Scientist: What is the target, and what are the two starting sequences?

Colleague: It is a DUF493 domain-containing protein from Desulfobulbales, and the sequence may be one domain of it. The binder is a 77-residue minibinder with three helices. In everything we discuss, structures and binding outcomes alike are computed, not measured.

Target: MNLQDHRPHIVYPCIWSYKVIGEEADLLRQAILQACAPHPVKITVGRSSRGGRYHSLEATIEIGDEQTRLTIFERLKNHPAVKILL
Starting binder: DNMSKLQKIAYRLLEKLLALKASGPSKKTMAKVNKMIDSTIENLEEGNFDLPPEDEAFGAELLEDKVAEVDALAAAQ

The two are predicted to dock like this:
């Protein structure tokens, strides 16, 4: 499958969500705030893994353009507290 | 060609999203589907899939939650 053939046109501004997974919920929250700054972001607590080792948080934010959306994705992907970015 | 477990689920999610889009859903559902398609493609192209087994297992559970959400959206159409 050629993934780029299926990329839709996204109309901005729009509400976008990122789901981040890691071992330290406080550091995940800080990662979201840092990645989204200076834009306001809503953080919702998701499921934790069995035994509580992993936490998930969802960041919901209004994004004004594609460059900002992709920049936030990269900041989260590269943050050491973020084990998985979905 | 050994796709990770996460990649396999993400491709299955993408196939379901494309099928739902093709069915002509409501304007509201279409907007949500398009965001999910683009997000899924972004993860497949730019995401990290070289993960330890325990990290991969929890990630897979969370991706399956997204698959269930799409199934529910499709059933509601």

Scientist: What does the target's site look like?

Colleague: It mixes greasy and positively charged surface. The target offers L3 and P8 near its start, W16, I21, I84 and L86 on strands, and F73 on a helix. Among them sit the positive residues R7, R47, R53, R69 and K77. Binder helix 1 lies near the target's first residues, helix 2 runs past R7, W16 and F73, and helix 3 covers I21, R47 and Y54.

Scientist: Trial 1 makes two mutations, Y11→N on helix 1 and I41→T on helix 2. How does it do against the starting design, our first reference?

Colleague: Predicted binding is reduced, so the reference stays. Y11 packs against the target's L3, and N11 has no lasting contact. I41 touches L3, H6 and R7; T41 keeps L3 and R7 but loses H6. Both replacements are smaller and more polar, which probably costs greasy contact, though the two effects can't be separated.

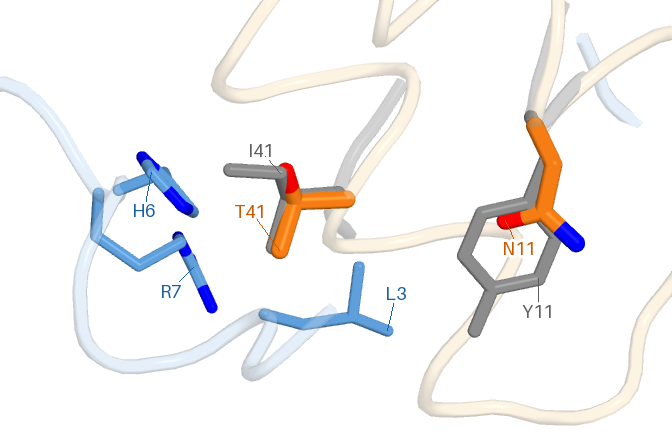
Trial 1, Y11→N and I41→T, near target residues L3, H6 and R7, with the old side chains in gray, the new ones in orange and the target's residues in blue. Dashes in these pictures mark polar contacts in a single prediction; the text goes by what most predictions agree on, which may be fewer bonds.

Scientist: Trial 2 has I37→D and S39→Y, both on helix 2. What happens?

Colleague: It is predicted to bind far worse, and the reference is kept. D37 still touches the target's P8, as I37 does. Y39 gains a lot: packing on W16, Y18, F73 and L86, plus a hydrogen bond to the backbone of L86. Meanwhile N43 loses L86, E45 loses L3 and E54 loses its salt bridge with R53. A charge beside greasy P8 may be part of the cost, but the pair hides which mutation matters.

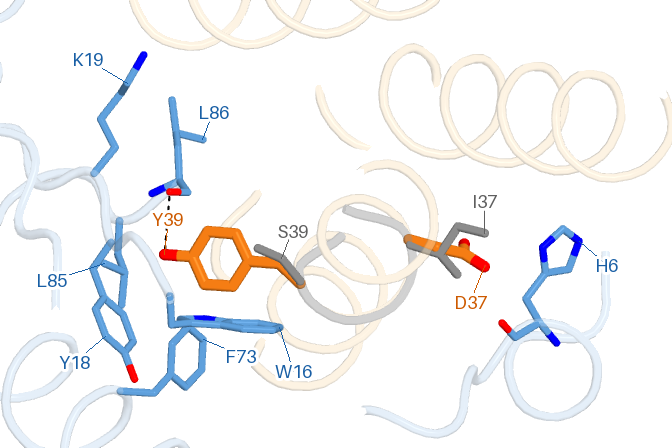
Trial 2, I37→D and S39→Y, with target residues H6, W16, Y18, K19, F73, L85 and L86.

Scientist: Trial 3 combines E46→N, late in helix 2, with L51→F in the loop that follows. And the outcome?

Colleague: Computed binding goes up, and this design becomes the reference. E46 has a salt bridge with the target's K77 but also sits close to E74, another negative charge. N46 gives up both, while keeping its packing on F73 and its backbone hydrogen bond to K77. F51 holds on to I84 and adds K83. Relief from the E74 repulsion may help, as may the larger ring at 51; the trial doesn't tell them apart.

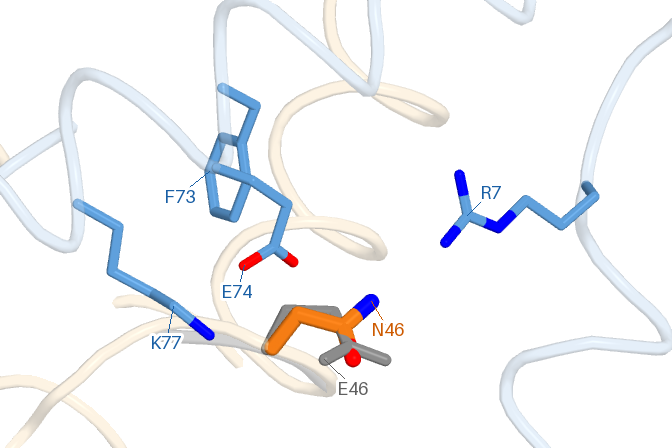
Trial 3, showing E46→N beside target residues R7, F73, E74 and K77.

Scientist: On that new reference, trial 4 makes N34→Q on helix 2 and L63→V on helix 3. Does it hold up?

Colleague: No, the model gives a large predicted loss, and the reference is unchanged. Q34 still packs on the target's P8, like N34. V63 loses the contact that L63 makes with L86, perhaps because it is shorter. The whole binder also shifts in its predicted pose, so the loss can't be pinned on either mutation.

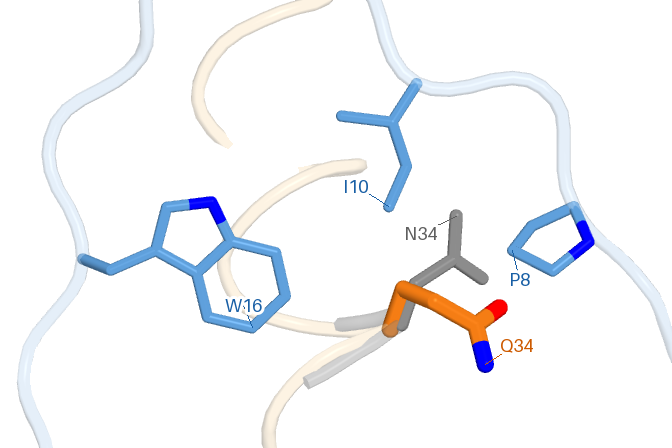
Trial 4, showing N34→Q near target residues P8, I10 and W16, with the old binder laid onto the new pose.

Scientist: Trial 5 is a single mutation, D38→I, in the middle of helix 2. What does it do?

Colleague: Predicted binding is essentially unchanged, so the reference stays as it is. D38 forms salt bridges with the target's R7 and R69 and packs on P8 and I10. I38 gives up those charge pairs but keeps P8 and I10, and adds packing on R7 and W16. Greasy contact seems to make up for the lost charge here.

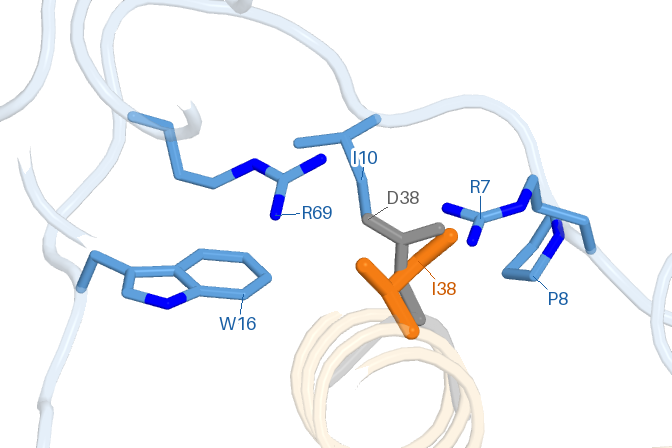
Trial 5, D38→I, with target residues R7, P8, I10, W16 and R69.

Scientist: Trial 6 has I37→R and E42→K, both on helix 2. How does that compare?

Colleague: It is much less likely to bind, by the model, and it isn't carried forward. R37 keeps P8 and even gains a hydrogen bond to the backbone of the target's H6. At 42, the glutamate's salt bridge with R7 is gone, and K42 sits near both R7 and R69. Positive facing positive is a likely part of the problem, though I37→R may contribute too.

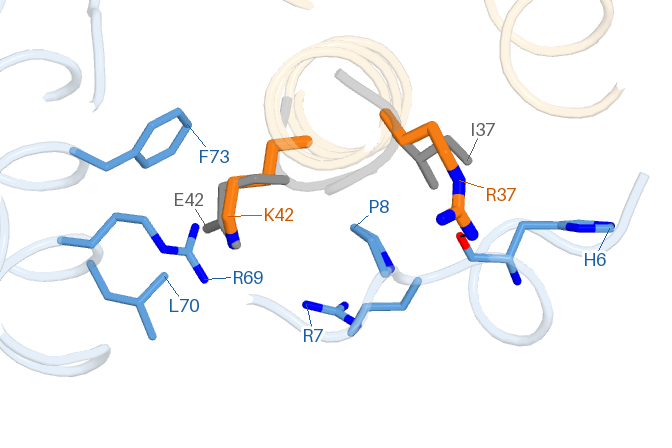
Trial 6, I37→R and E42→K, with target residues H6, R7, P8, R69, L70 and F73.

Scientist: Trial 7 changes K66→V, near the end of helix 3. What is the verdict?

Colleague: The model predicts a gain, and V66 joins the reference. The contacts don't explain it well. K66 only grazes the target's L86, and V66 only grazes K19. Elsewhere, N43 picks up F73, while F51 loses K83 and L63 loses L86. All one can say is that a small greasy residue is favored over lysine at this edge.

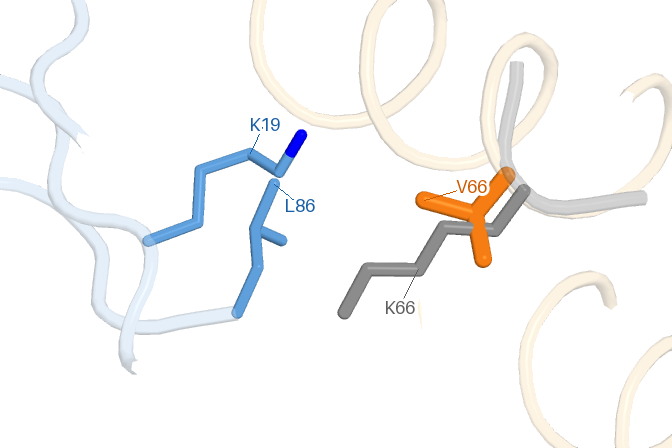
Trial 7, K66→V, with target residues K19 and L86.

Scientist: Trial 8 pairs N43→V on helix 2 with L62→I on helix 3. Where does it land?

Colleague: It is predicted to bind better, and it is the new reference. N43 packs on the target's F73 and L86 and bonds to the backbone of L86. V43 loses that hydrogen bond but keeps both packing contacts. I62 keeps I21, R47 and L86 and adds S56. A greasy side chain probably suits the F73 and L86 surface, but the credit belongs to the pair.

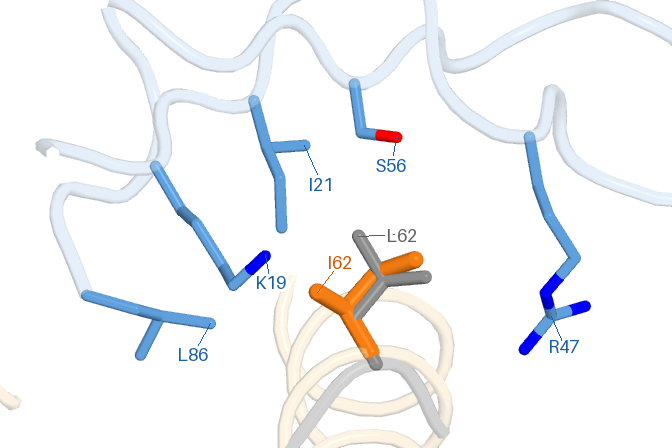
Trial 8, showing L62→I with target residues K19, I21, R47, S56 and L86.

Scientist: Trial 9 is F58→E, on helix 3. What becomes of it?

Colleague: Computed binding goes down sharply, and the reference keeps F58. That phenylalanine packs on the target's I21, S48, S49, Y54 and H55. E58 gains a salt bridge with R53 and several hydrogen bonds around S49 to R53, yet loses I21, S48 and H55. The new polar contacts apparently don't pay for the lost aromatic packing.

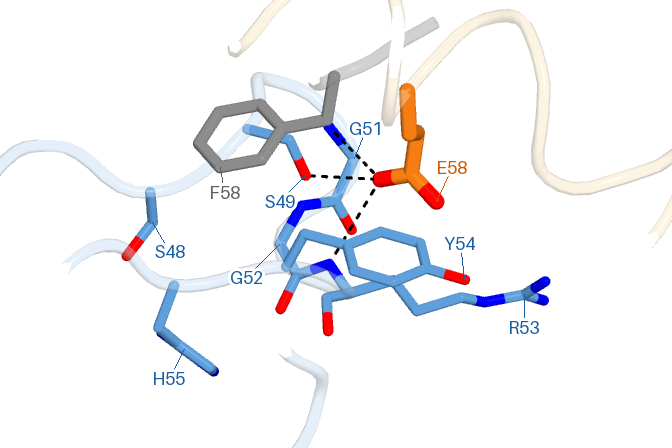
Trial 9, F58→E, with target residues S48, S49, G51, G52, R53, Y54 and H55.

Scientist: Trial 10 puts the opposite charge there, F58→R, together with its neighbor G59→L. Is that any different?

Colleague: Predicted binding is again reduced, though less severely, and the reference stands. R58 keeps S49 and Y54 but loses I21, and it comes close to R50, a like charge. L59 packs on Y54 and I84, where G59 only grazes the target. Loss of the phenylalanine's packing is a plausible cause, but G59→L is mixed in.

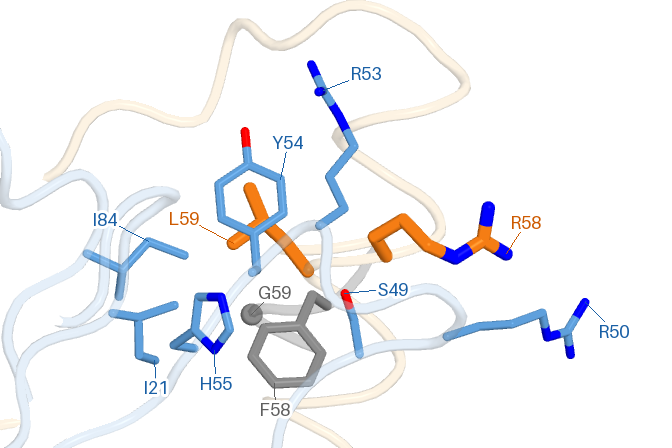
Trial 10, F58→R and G59→L, with target residues I21, S49, R50, R53, Y54, H55 and I84.

Scientist: Trial 11 returns to F58→E, now with I62→L one turn along helix 3. Does the partner change anything?

Colleague: Not for the better: the predicted loss is large, and neither mutation is kept. E58 again trades I21, S48 and H55 for polar contacts near S49 and R53, this time without the salt bridge. L62 keeps I21 and R47, reaches S49, Y54 and H55, and loses S56 and L86. Since F58→E alone is already far worse, this says little about leucine at 62.

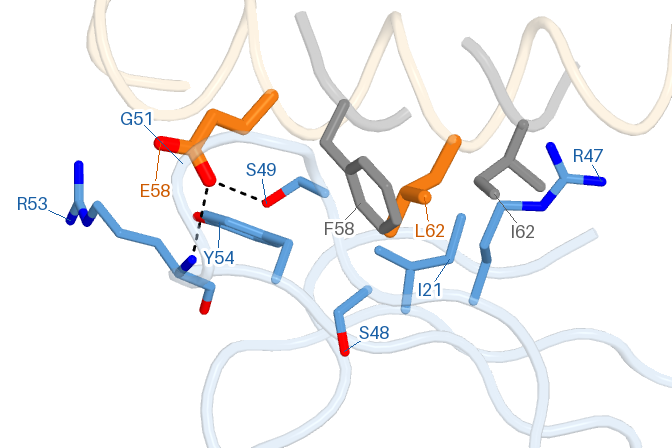
Trial 11, F58→E and I62→L, with target residues I21, R47, S48, S49, G51, R53 and Y54.

Scientist: Trial 12 joins L6→W on helix 1 and K35→L on helix 2. What do the predictions say?

Colleague: Far worse predicted binding, so the reference is unchanged. L6 packs on the target's I84, but W6 finds no stable contact. K35 packs on W16 and bonds to the backbone of I15; L35 loses that bond while adding I10 and C14. Tryptophan may simply be too bulky for its spot, but the trial can't assign the loss.

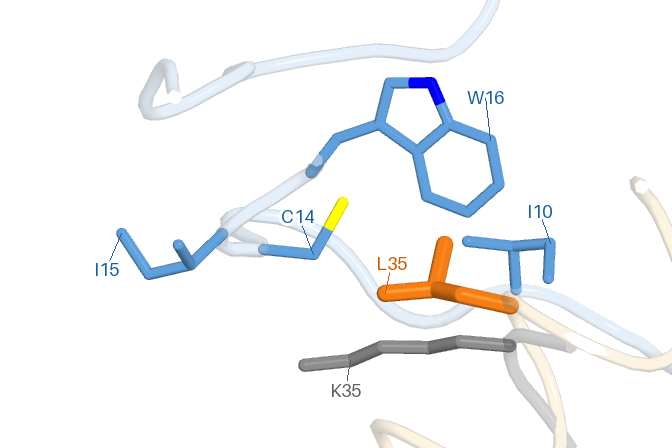
Trial 12, showing K35→L with target residues I10, C14, I15 and W16.

Scientist: Trial 13 is G47→S, in the loop after helix 2. How does it fare?

Colleague: It is predicted to bind worse, and G47 stays. The glycine only brushes the target's F73 and K77, and S47 has no lasting contact. I62 also loses R47, and L63 loses L86. These small shifts don't give a clear reason.

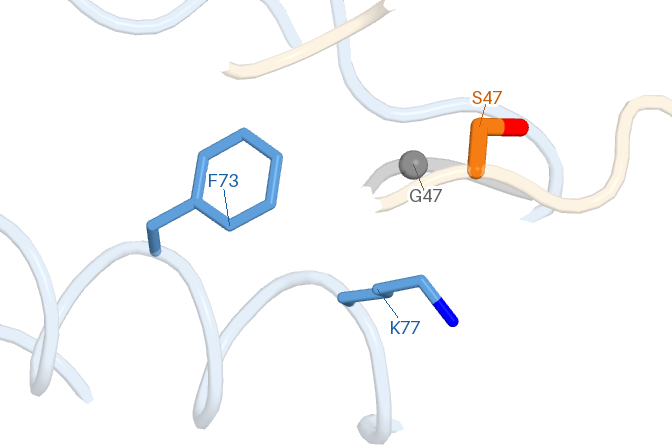
Trial 13, G47→S, with target residues F73 and K77.

Scientist: Trial 14 tests G59→L by itself. What does that show?

Colleague: A large predicted loss, and the glycine remains in the reference. L59 packs on the target's I21 and I84, which G59 barely meets, but L6 loses I84 and E42 loses L70. The added bulk may disturb the fit. Oddly, this is a bigger drop than with F58→R alongside, which the contacts don't explain.

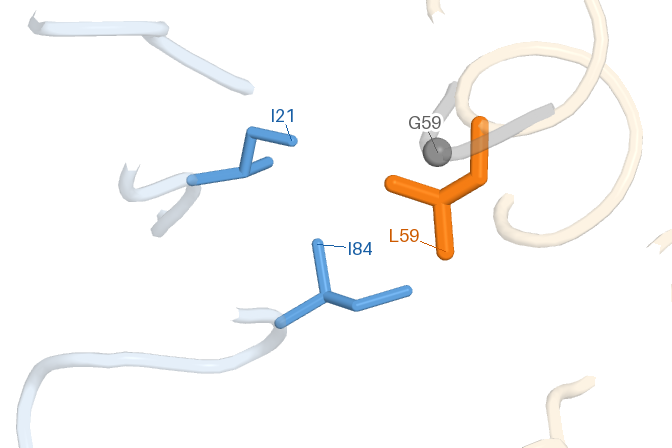
Trial 14, G59→L, with target residues I21 and I84.

Scientist: Trial 15 is I41→W on helix 2. Better or worse?

Colleague: Worse, by the model, so I41 is retained. W41 keeps L3 and R7 and adds a hydrogen bond to the backbone of L3, but loses H6. Nearby, D38 loses its salt bridges with R7 and R69. The larger side chain may be crowding out those contacts.

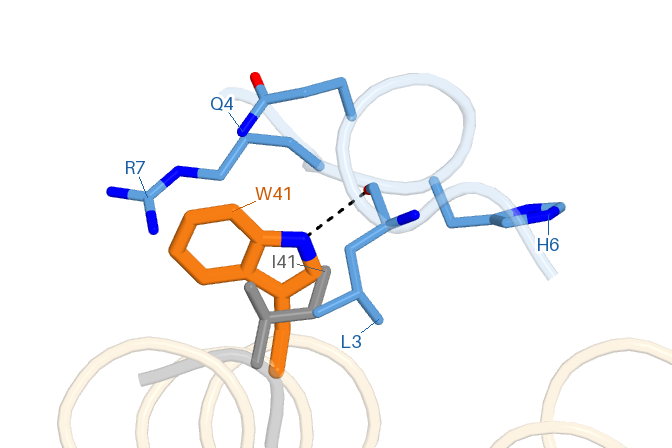
Trial 15, I41→W, with target residues L3, Q4, H6 and R7.

Scientist: Trial 16 is V43→L, also on helix 2. Does the extra size matter?

Colleague: Predicted binding is unchanged, and the reference keeps V43. L43 still packs on L86 but loses F73, and L6 loses I84. Both residues are greasy, which may be why the model hardly separates them.

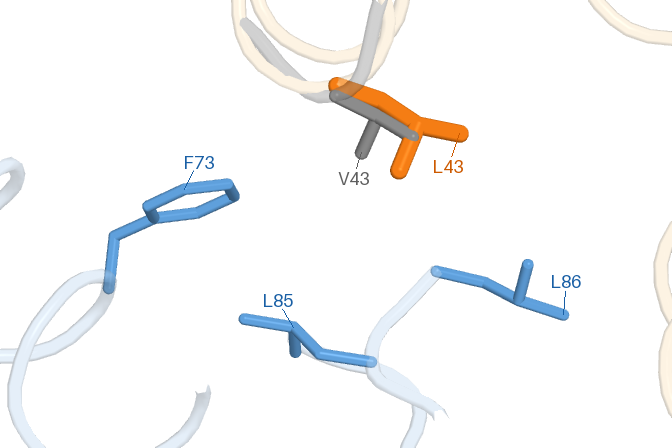
Trial 16, V43→L, with target residues F73, L85 and L86.

Scientist: Which design stands at the end?

Colleague: The one from trial 8, carrying E46→N, L51→F, K66→V, N43→V and L62→I. It is predicted to bind far better than the starting design.

Final binder: DNMSKLQKIAYRLLEKLLALKASGPSKKTMAKVNKMIDSTIEVLENGNFDFPPEDEAFGAEILEDVVAEVDALAAAQ

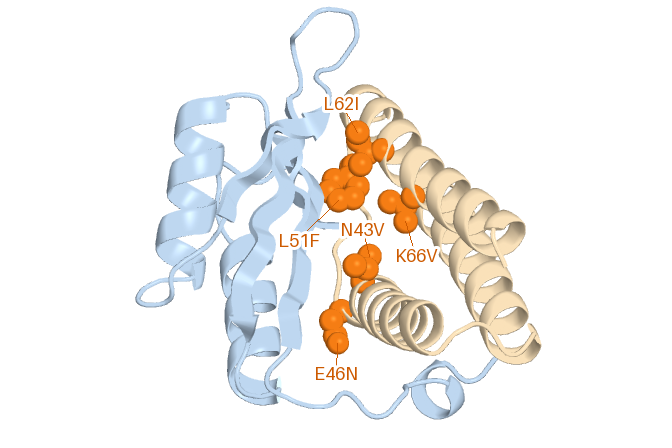
The whole final complex, with the target in pale blue, the binder in pale orange and the side chains that differ from the start as orange spheres.

Scientist: So what does this target want from a binder?

Colleague: The predictions favor a greasy core with acidic residues around it. On helix 3, keep F58 against I21, Y54 and H55: glutamate alone is far worse, and arginine fares badly in a pair. On helix 2, I41 suits L3, H6 and R7 better than tryptophan, and probably better than threonine, which came with another mutation. I37 belongs by P8; both charged replacements sit in far worse pairs. At 43, valine and leucine score alike, and valine arrived in a better pair than asparagine.

Scientist: And the charges?

Colleague: Negative side chains suit the target's arginines: E42 and E45 meet R7, while E61 and D65 meet R47. Of these, only E42 was changed, to lysine in a far worse pair. Charge isn't essential everywhere, since isoleucine matches D38. Near E74, the uncharged N46 came in with a gain shared with F51. Avoid bulk at G59 and be wary of replacing G47. V66 is favored over lysine, for reasons the contacts leave open. Above all, more contacts don't guarantee better predicted binding: E58 and L59 both gain some and still lose.